Mutating a minibinder against FMN reductase

Target, FMN reductase: MSILTLAGSPSSRSRSSALLRHAAERLSQRGQVIREAGLRDIPAEDLIEGRYTSLAAANLRRRVEAADVLLVSTPVYKASFSGGLKAVLDLLDERSLADKIVLPIATGGSPAHLLALEYSLKPVLSALGARHILAGVYATDKQVHFSEDGQTLIDEDVRLRLDEAVDRVVLHLAPAKAPQEAIDLGRLVAGGQLGI

Starting design, an 80-residue minibinder: HDADEAEELADLARALQRLIRYYREGRRKVAAARASGDRSRRARRRIARDEADLRYMRRQIRLFRRVLRRRMRRFRRRQQ

Computed backbone of the complex, before any changes:
Amino acid sequence: MSILTLAGSPSSRSRSSALLRHAAERLSQRGQVIREAGLRDIPAEDLIEGRYTSLAAANLRRRVEAADVLLVSTPVYKASFSGGLKAVLDLLDERSLADKIVLPIATGGSPAHLLALEYSLKPVLSALGARHILAGVYATDKQVHFSEDGQTLIDEDVRLRLDEAVDRVVLHLAPAKAPQEAIDLGRLVAGGQLGI
Amino acid sequence: HDADEAEELADLARALQRLIRYYREGRRKVAAARASGDRSRRARRRIARDEADLRYMRRQIRLFRRVLRRRMRRFRRRQQ
């Protein structure tokens, strides 16, 4: 099974990309083949002008088509995912994500954008045909640290949520023998103090 | 199809639970900051920003509670 990572940050050194690399490393340790993509794989003029017929755009579409899983990361800008990521996604075909497992990963400056980010990106992924959009992971910038030697340190609760997300990816990749846990929505909602 | 929707609804419920927890924590943080007695311009700006975040969180919680309630009701009817 093959996994494509798509880093939606304009910066090569970003907190969202660091979380993406952590998830990809954990999947690689589980025997998955990882291929990497980012905004810099597509010339800026191709993105700005929406050059659907460019070689870079065609190559991106072939790489997406070949993948069983898409891990997509983004910083939160203006309460939403990055404009660069949107420009990349606009080069994909309408059903490019059909039958794919998609795991979104995001970082932002405030927990206030937890749900808004989650539902700004998911509608776009759904419009591209994605049916298996996993819950994803949102972390604040303060929960992801860069050490002086260039290593990334991720707060424990974020790391645990990333590891759980990796487990869910593996479960969805598993063939017919993997049991899907039955979800008791009534119990979850009643126990969660959601007021519904 | 139904299994996929059940998973999405559970994920939304869990995300909403996390946002509610953050909201409560933020309220406690602002209350503590006001109780500290620091009336500096810097402290007032921090409180104002945190309160704006709390208002946004409260709006999101109300909206997605309604969304979840409607979707849960529709989902349960299809199971009958």

All structures and binding outcomes here were estimated by computation, and none has been measured.

1. The mutant with E7Q, R14Q, D53E and M57W was predicted to bind far less avidly than its parent, the starting design. It could not be placed reliably on the target. In the parent's first helix, E7 had formed a salt bridge with target R168, which neutral glutamine cannot do. In the second, D53 and M57 met the target's S110–A112 loop, which larger side chains may have crowded. Mutations were carried forward only when a mutant improved on its parent.

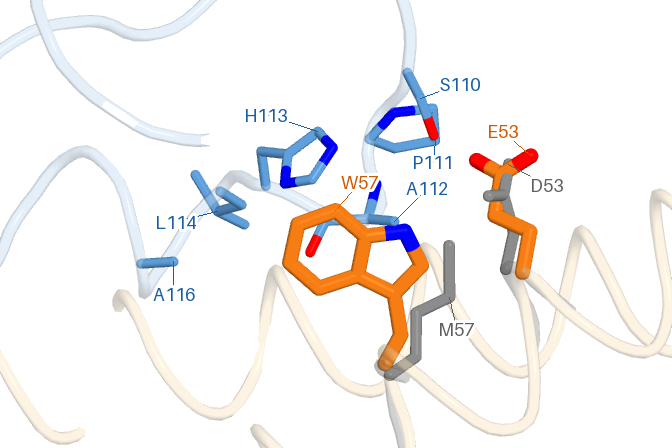
M57W and D53E laid onto the parent's pose near target S110, P111 and A112, with old side chains gray, new ones orange and target residues blue. The close-ups each come from a single predicted structure, whose polar contacts are dashed; the text goes by what most predictions agree on, which may be fewer bonds.

2. R18M and Y56F pushed predicted binding sharply downward. No dependable complex emerged. Binder R18 had sat near the like-charged target R161, and Y56 against target A112 and H113. Removing a repulsion while keeping an aromatic ring looked harmless, so these contacts did not explain the loss.

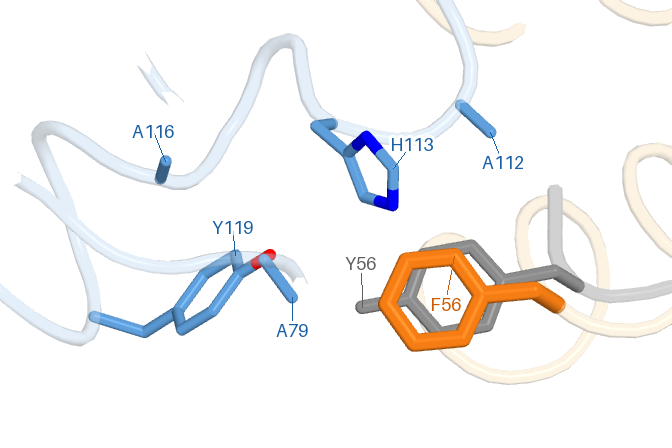
Y56F near target A112, H113 and Y119.

3. With L9Y, D11R, Q60L and R69E, the binder was expected to bind far more weakly. Its position became uncertain. D11 had formed a salt bridge with target R168, so arginine there would trade attraction for repulsion. The binder's contacts from L9 to target L185 and from R69 to target G195 and I196 may also have suffered.

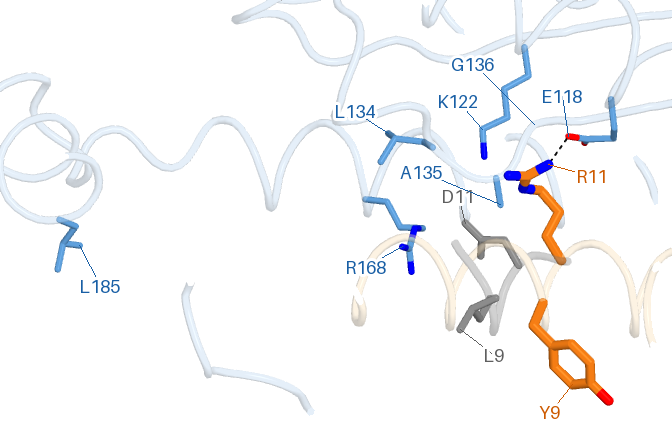
D11R and L9Y near target A135, R168 and L185.

4. The computed verdict on R14K and L16V was strongly stabilizing for binding. These first-helix positions kept their partners, K14 against target L188 and V16 against target L194. Nearby, binder L12 gained contact with target E118, and R18 with target L114. Smaller side chains may have let the helix settle better, though neither mutation was tested alone. This mutant became the parent.

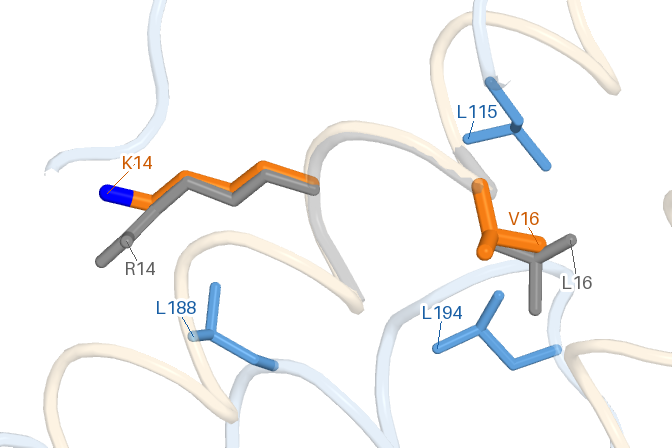
L16V and R14K near target L115, L188 and L194.

5. D4L, E8Q, D11S and R65I left the modelled hold on the target far looser. The mutant found no trustworthy pose. D4 and E8 had only grazed the target, so the likelier causes were losing D11's salt bridge and R65's hydrogen bonds to the backbone of target Q193 and L194. Isoleucine's side chain cannot donate such bonds.

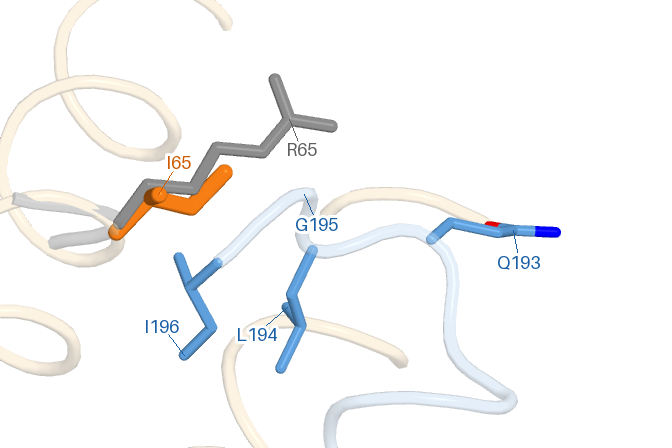
R65I laid onto the parent's pose beside target Q193 through I196.

6. The mutant with D4L, Q17R, Y22E and R46Q was predicted to bind far less avidly. Its placement was unresolved. Q17 had hydrogen-bonded to the backbone of target L188, a spacing that arginine might overshoot. Y22 had covered target P111 and L114, while R46 had no lasting contact.

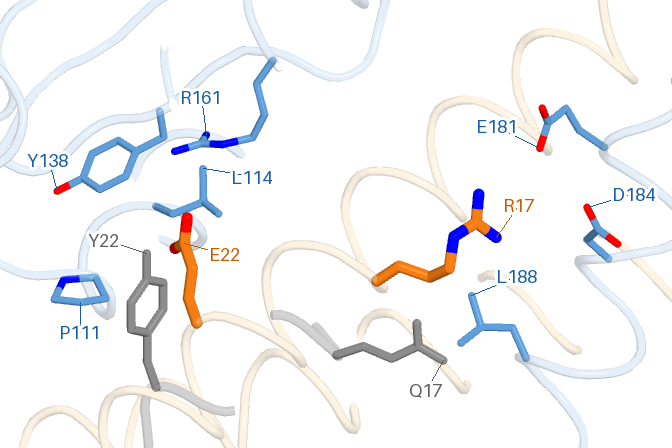
Y22E and Q17R near target P111, L114, R161 and L188.

7. A15Q, R24A, D53E and L68F moved predicted binding downward. Q15 reached further onto target L114 and L115, and E53 kept the hydrogen bond to target S110. However, E53 left target A112, A24 could not replace arginine's hydrogen bond to target Q193, and F68 lost leucine's contact with target I196. Those losses apparently outweighed the gains.

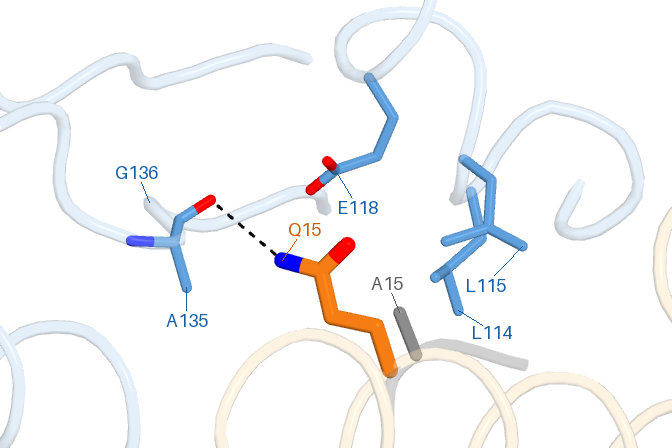
A15Q near target L114, L115 and E118.

8. With H1Q, A10R, D11L and D53M, the binder was expected to bind far more weakly. No convincing arrangement was found. Replacing the aspartates removed the polar groups that met target R168 and S110, and A10R put a long, charged side chain beside the hydrophobic target residues I183, L185 and L188. Any of these could have hurt.

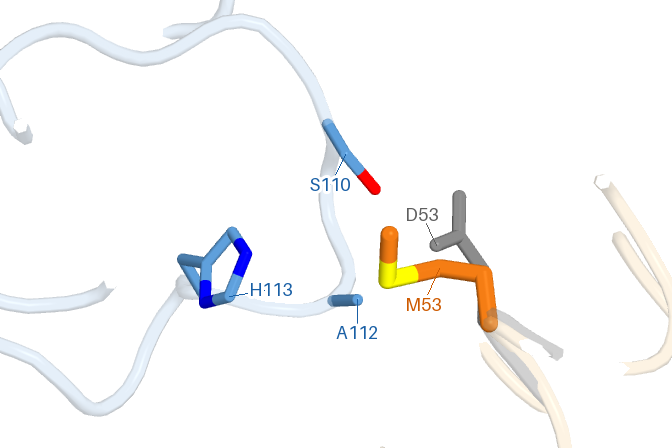
D53M laid onto the parent's pose near target S110, A112 and H113.

9. D53Q, F64W, R69Y and M72L were computed to be strongly destabilizing for binding. W64 kept phenylalanine's partners, target L115, E118 and Y119. However, Q53 lost contact with target A112, L72 lost target V189, and Y69 moved from target I196 to V189 and L194. Binder E7 also lost its hydrogen bond to target H172, suggesting that changes in the second helix had disturbed the first.

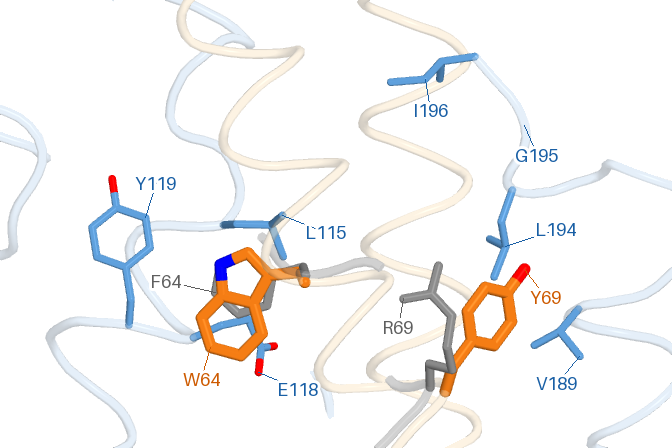
F64W and R69Y near target L115, Y119, V189 and L194.

10. A6F and M57I left the predicted hold far looser. The complex could not be modelled with confidence. A6 had just brushed target I183 and L185, perhaps leaving little room for a ring. Branched isoleucine may also have fitted target P111 and A112 less well than flexible methionine.

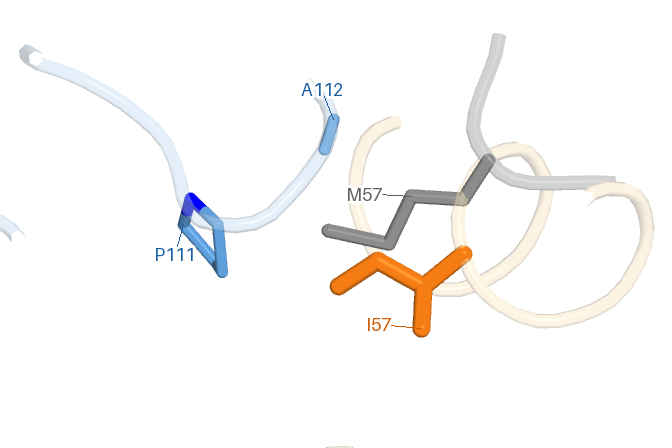
M57I beside target P111 and A112.

11. The mutant with L19Y and V67E was predicted to bind more avidly. Y19, in the first helix, kept leucine's contacts with target L114 and L115, and also reached target A112 and hydrogen-bonded to its backbone. Tyrosine's nonpolar ring and polar tip suited that setting. Position 67 stayed off the interface, making L19Y the likelier contributor. Both mutations passed into the new parent.

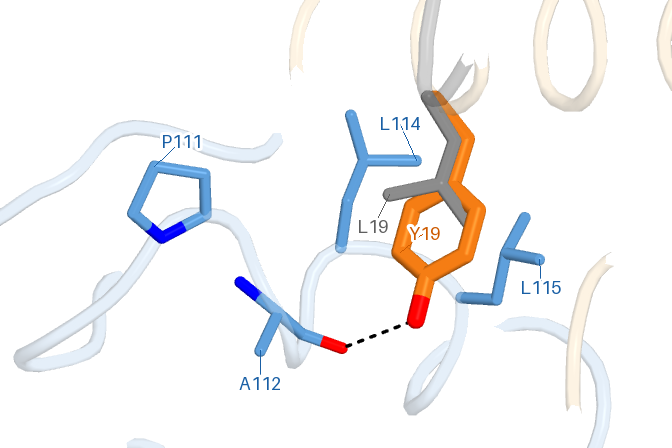
L19Y near target A112, L114 and L115.

12. D4E, A6S, D11Y and R65L drove predicted binding steeply downward. The binder's location was again in doubt. As in mutant 5, it gave up both D11's charge pairing with target R168 and R65's hydrogen bonding to the target backbone, strengthening the suspicion that at least one mattered.

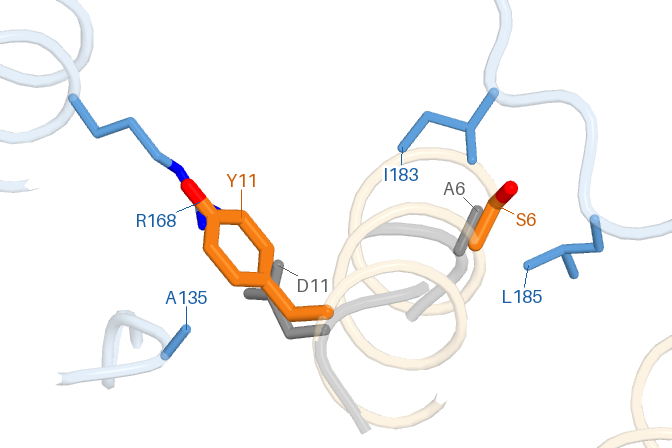
D11Y and A6S laid onto the parent's pose near target A135, R168 and I183.

13. With L12K and L63Q, the binder was expected to bind more weakly. K12 formed a salt bridge with target E118, which leucine had simply rested against, while position 63 made no steady contact. But binder F64 lost touch with target E118, and Y56 lost a hydrogen bond it had acquired to target Y119. The new charge pair may not have repaid the disturbed packing.

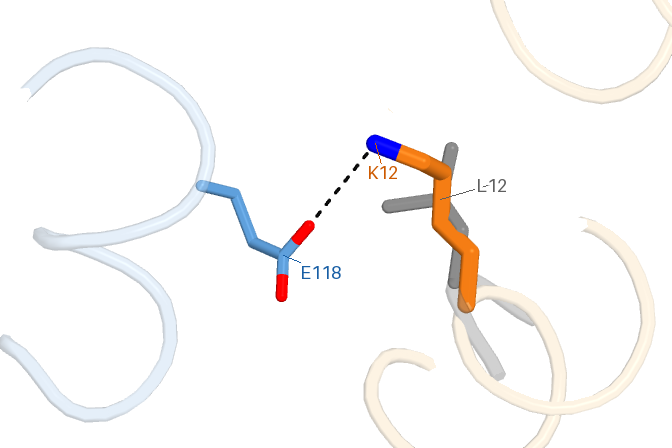
L12K beside target E118.

14. The computed verdict on L9I, V16L, Y19L and F75Y was strongly destabilizing. No reliable pose remained. Y19L removed the hydroxyl that bonded to target A112, and V16L restored the larger side chain beside target L194, undoing parts of both earlier improvements. Binder positions 9 and 75 had both touched target L185.

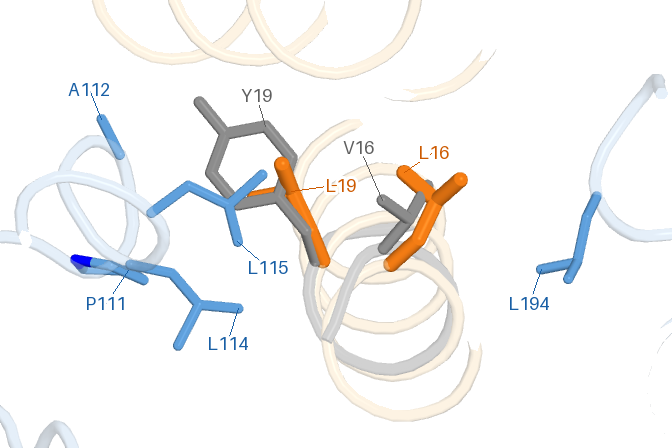
Y19L and V16L near target A112, L114, L115 and L194.

15. D4L, A13I, Y22E and G26M left the modelled hold tighter. Alanine at 13 had met only target L188, whereas isoleucine also reached V189 and L194, a good match for that hydrophobic patch. M26 added contact with target P111, E22 kept P111 but lost target L114, and L4 stayed against target H132. D4L and Y22E had both appeared in the much weaker mutant 6, so their effect could not be read from it. This mutant became the parent.

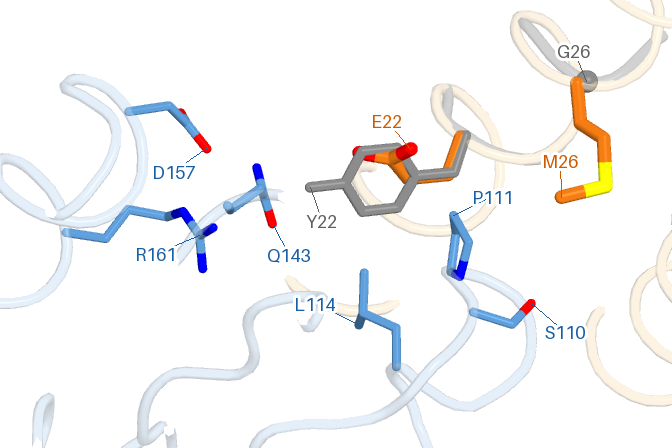
Y22E and G26M near target P111, L114 and R161.

16. The mutant with V16L and R42K was predicted to bind less avidly. L16 still touched target L194, but binder R24 and R65 lost their hydrogen bonds to the neighboring target Q193. Since position 42 lay off the interface, leucine's extra bulk probably nudged this target loop, consistent with mutants 4 and 14.

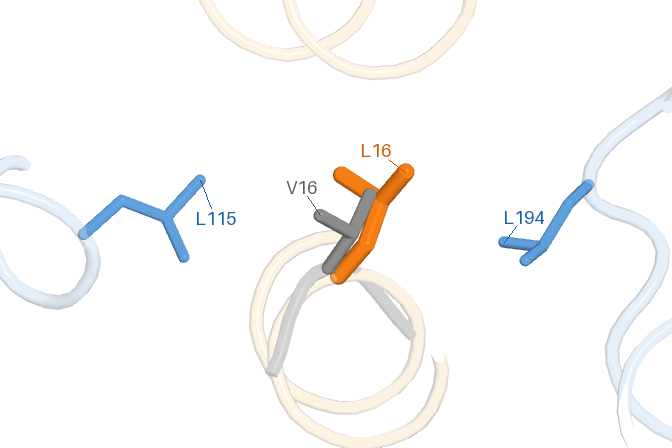
V16L near target L115 and L194.

17. L9I and L63Q left predicted binding about where it was. Isoleucine met target L185 as leucine had, and position 63 again stayed clear. Their apparent tolerance pointed toward L12K as the problem in mutant 13, and away from L9I in mutant 14.

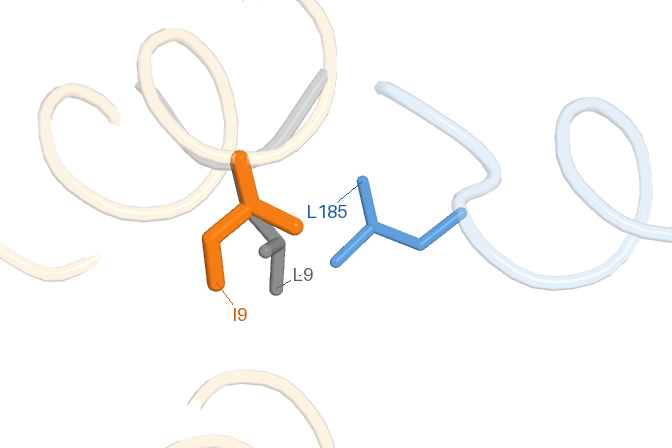
L9I beside target L185.

18. With K14E, Y56F, F64L and R65M, the binder was expected to bind far more weakly. E14 still touched target L188, but F56 lacked the hydroxyl for target Y119, and the smaller L64 lost target L115 and E118. M65 lost the backbone hydrogen bonds to target Q193 and L194, along with contact with I196. Keeping hydrophobic character at these positions was apparently not enough.

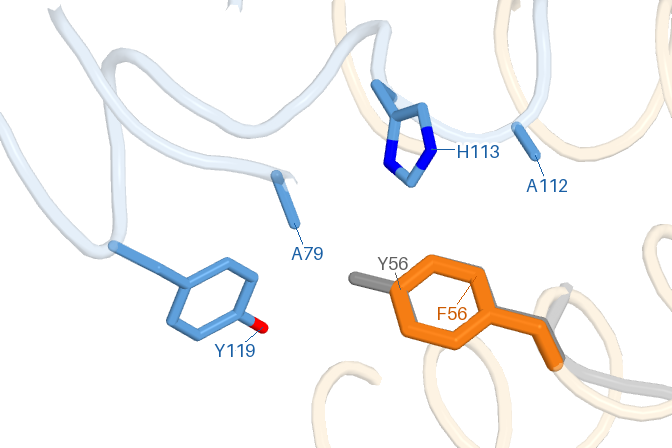
Y56F near target A112, H113 and Y119.

Mutant 15 was the best overall, with a confidently modelled interface and far better predicted binding than the start. It carried D4L, A13I, R14K, L16V, L19Y, Y22E, G26M and V67E.

Final design: HDALEAEELADLIKAVQRYIREYREMRRKVAAARASGDRSRRARRRIARDEADLRYMRRQIRLFRRELRRRMRRFRRRQQ

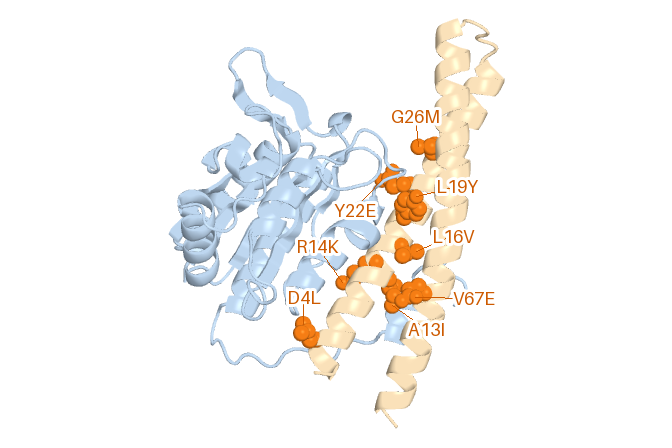
The final complex, with the target pale blue, the binder pale orange and side chains that differ from the start as orange spheres.

The predictions favored hydrophobic coverage of target L185, L188, V189 and L194, using leucine or isoleucine at binder position 9, isoleucine at 13 and compact valine at 16. Around target A112, L115 and Y119, they favored tyrosines at 19 and 56, which combined packing with hydrogen bonds, and phenylalanine at 64. The polar anchors were binder E7 and D11 at target R168, D53 at target S110, and Q17, R24 and R65 along the target's L188–L194 stretch.

Every mutant that replaced D11, D53 or R65 fared worse, though always alongside other mutations. The predictions therefore favored keeping those residues, and avoiding leucine at 16, lysine at 12 and added bulk at the close-lying alanines 6 and 10.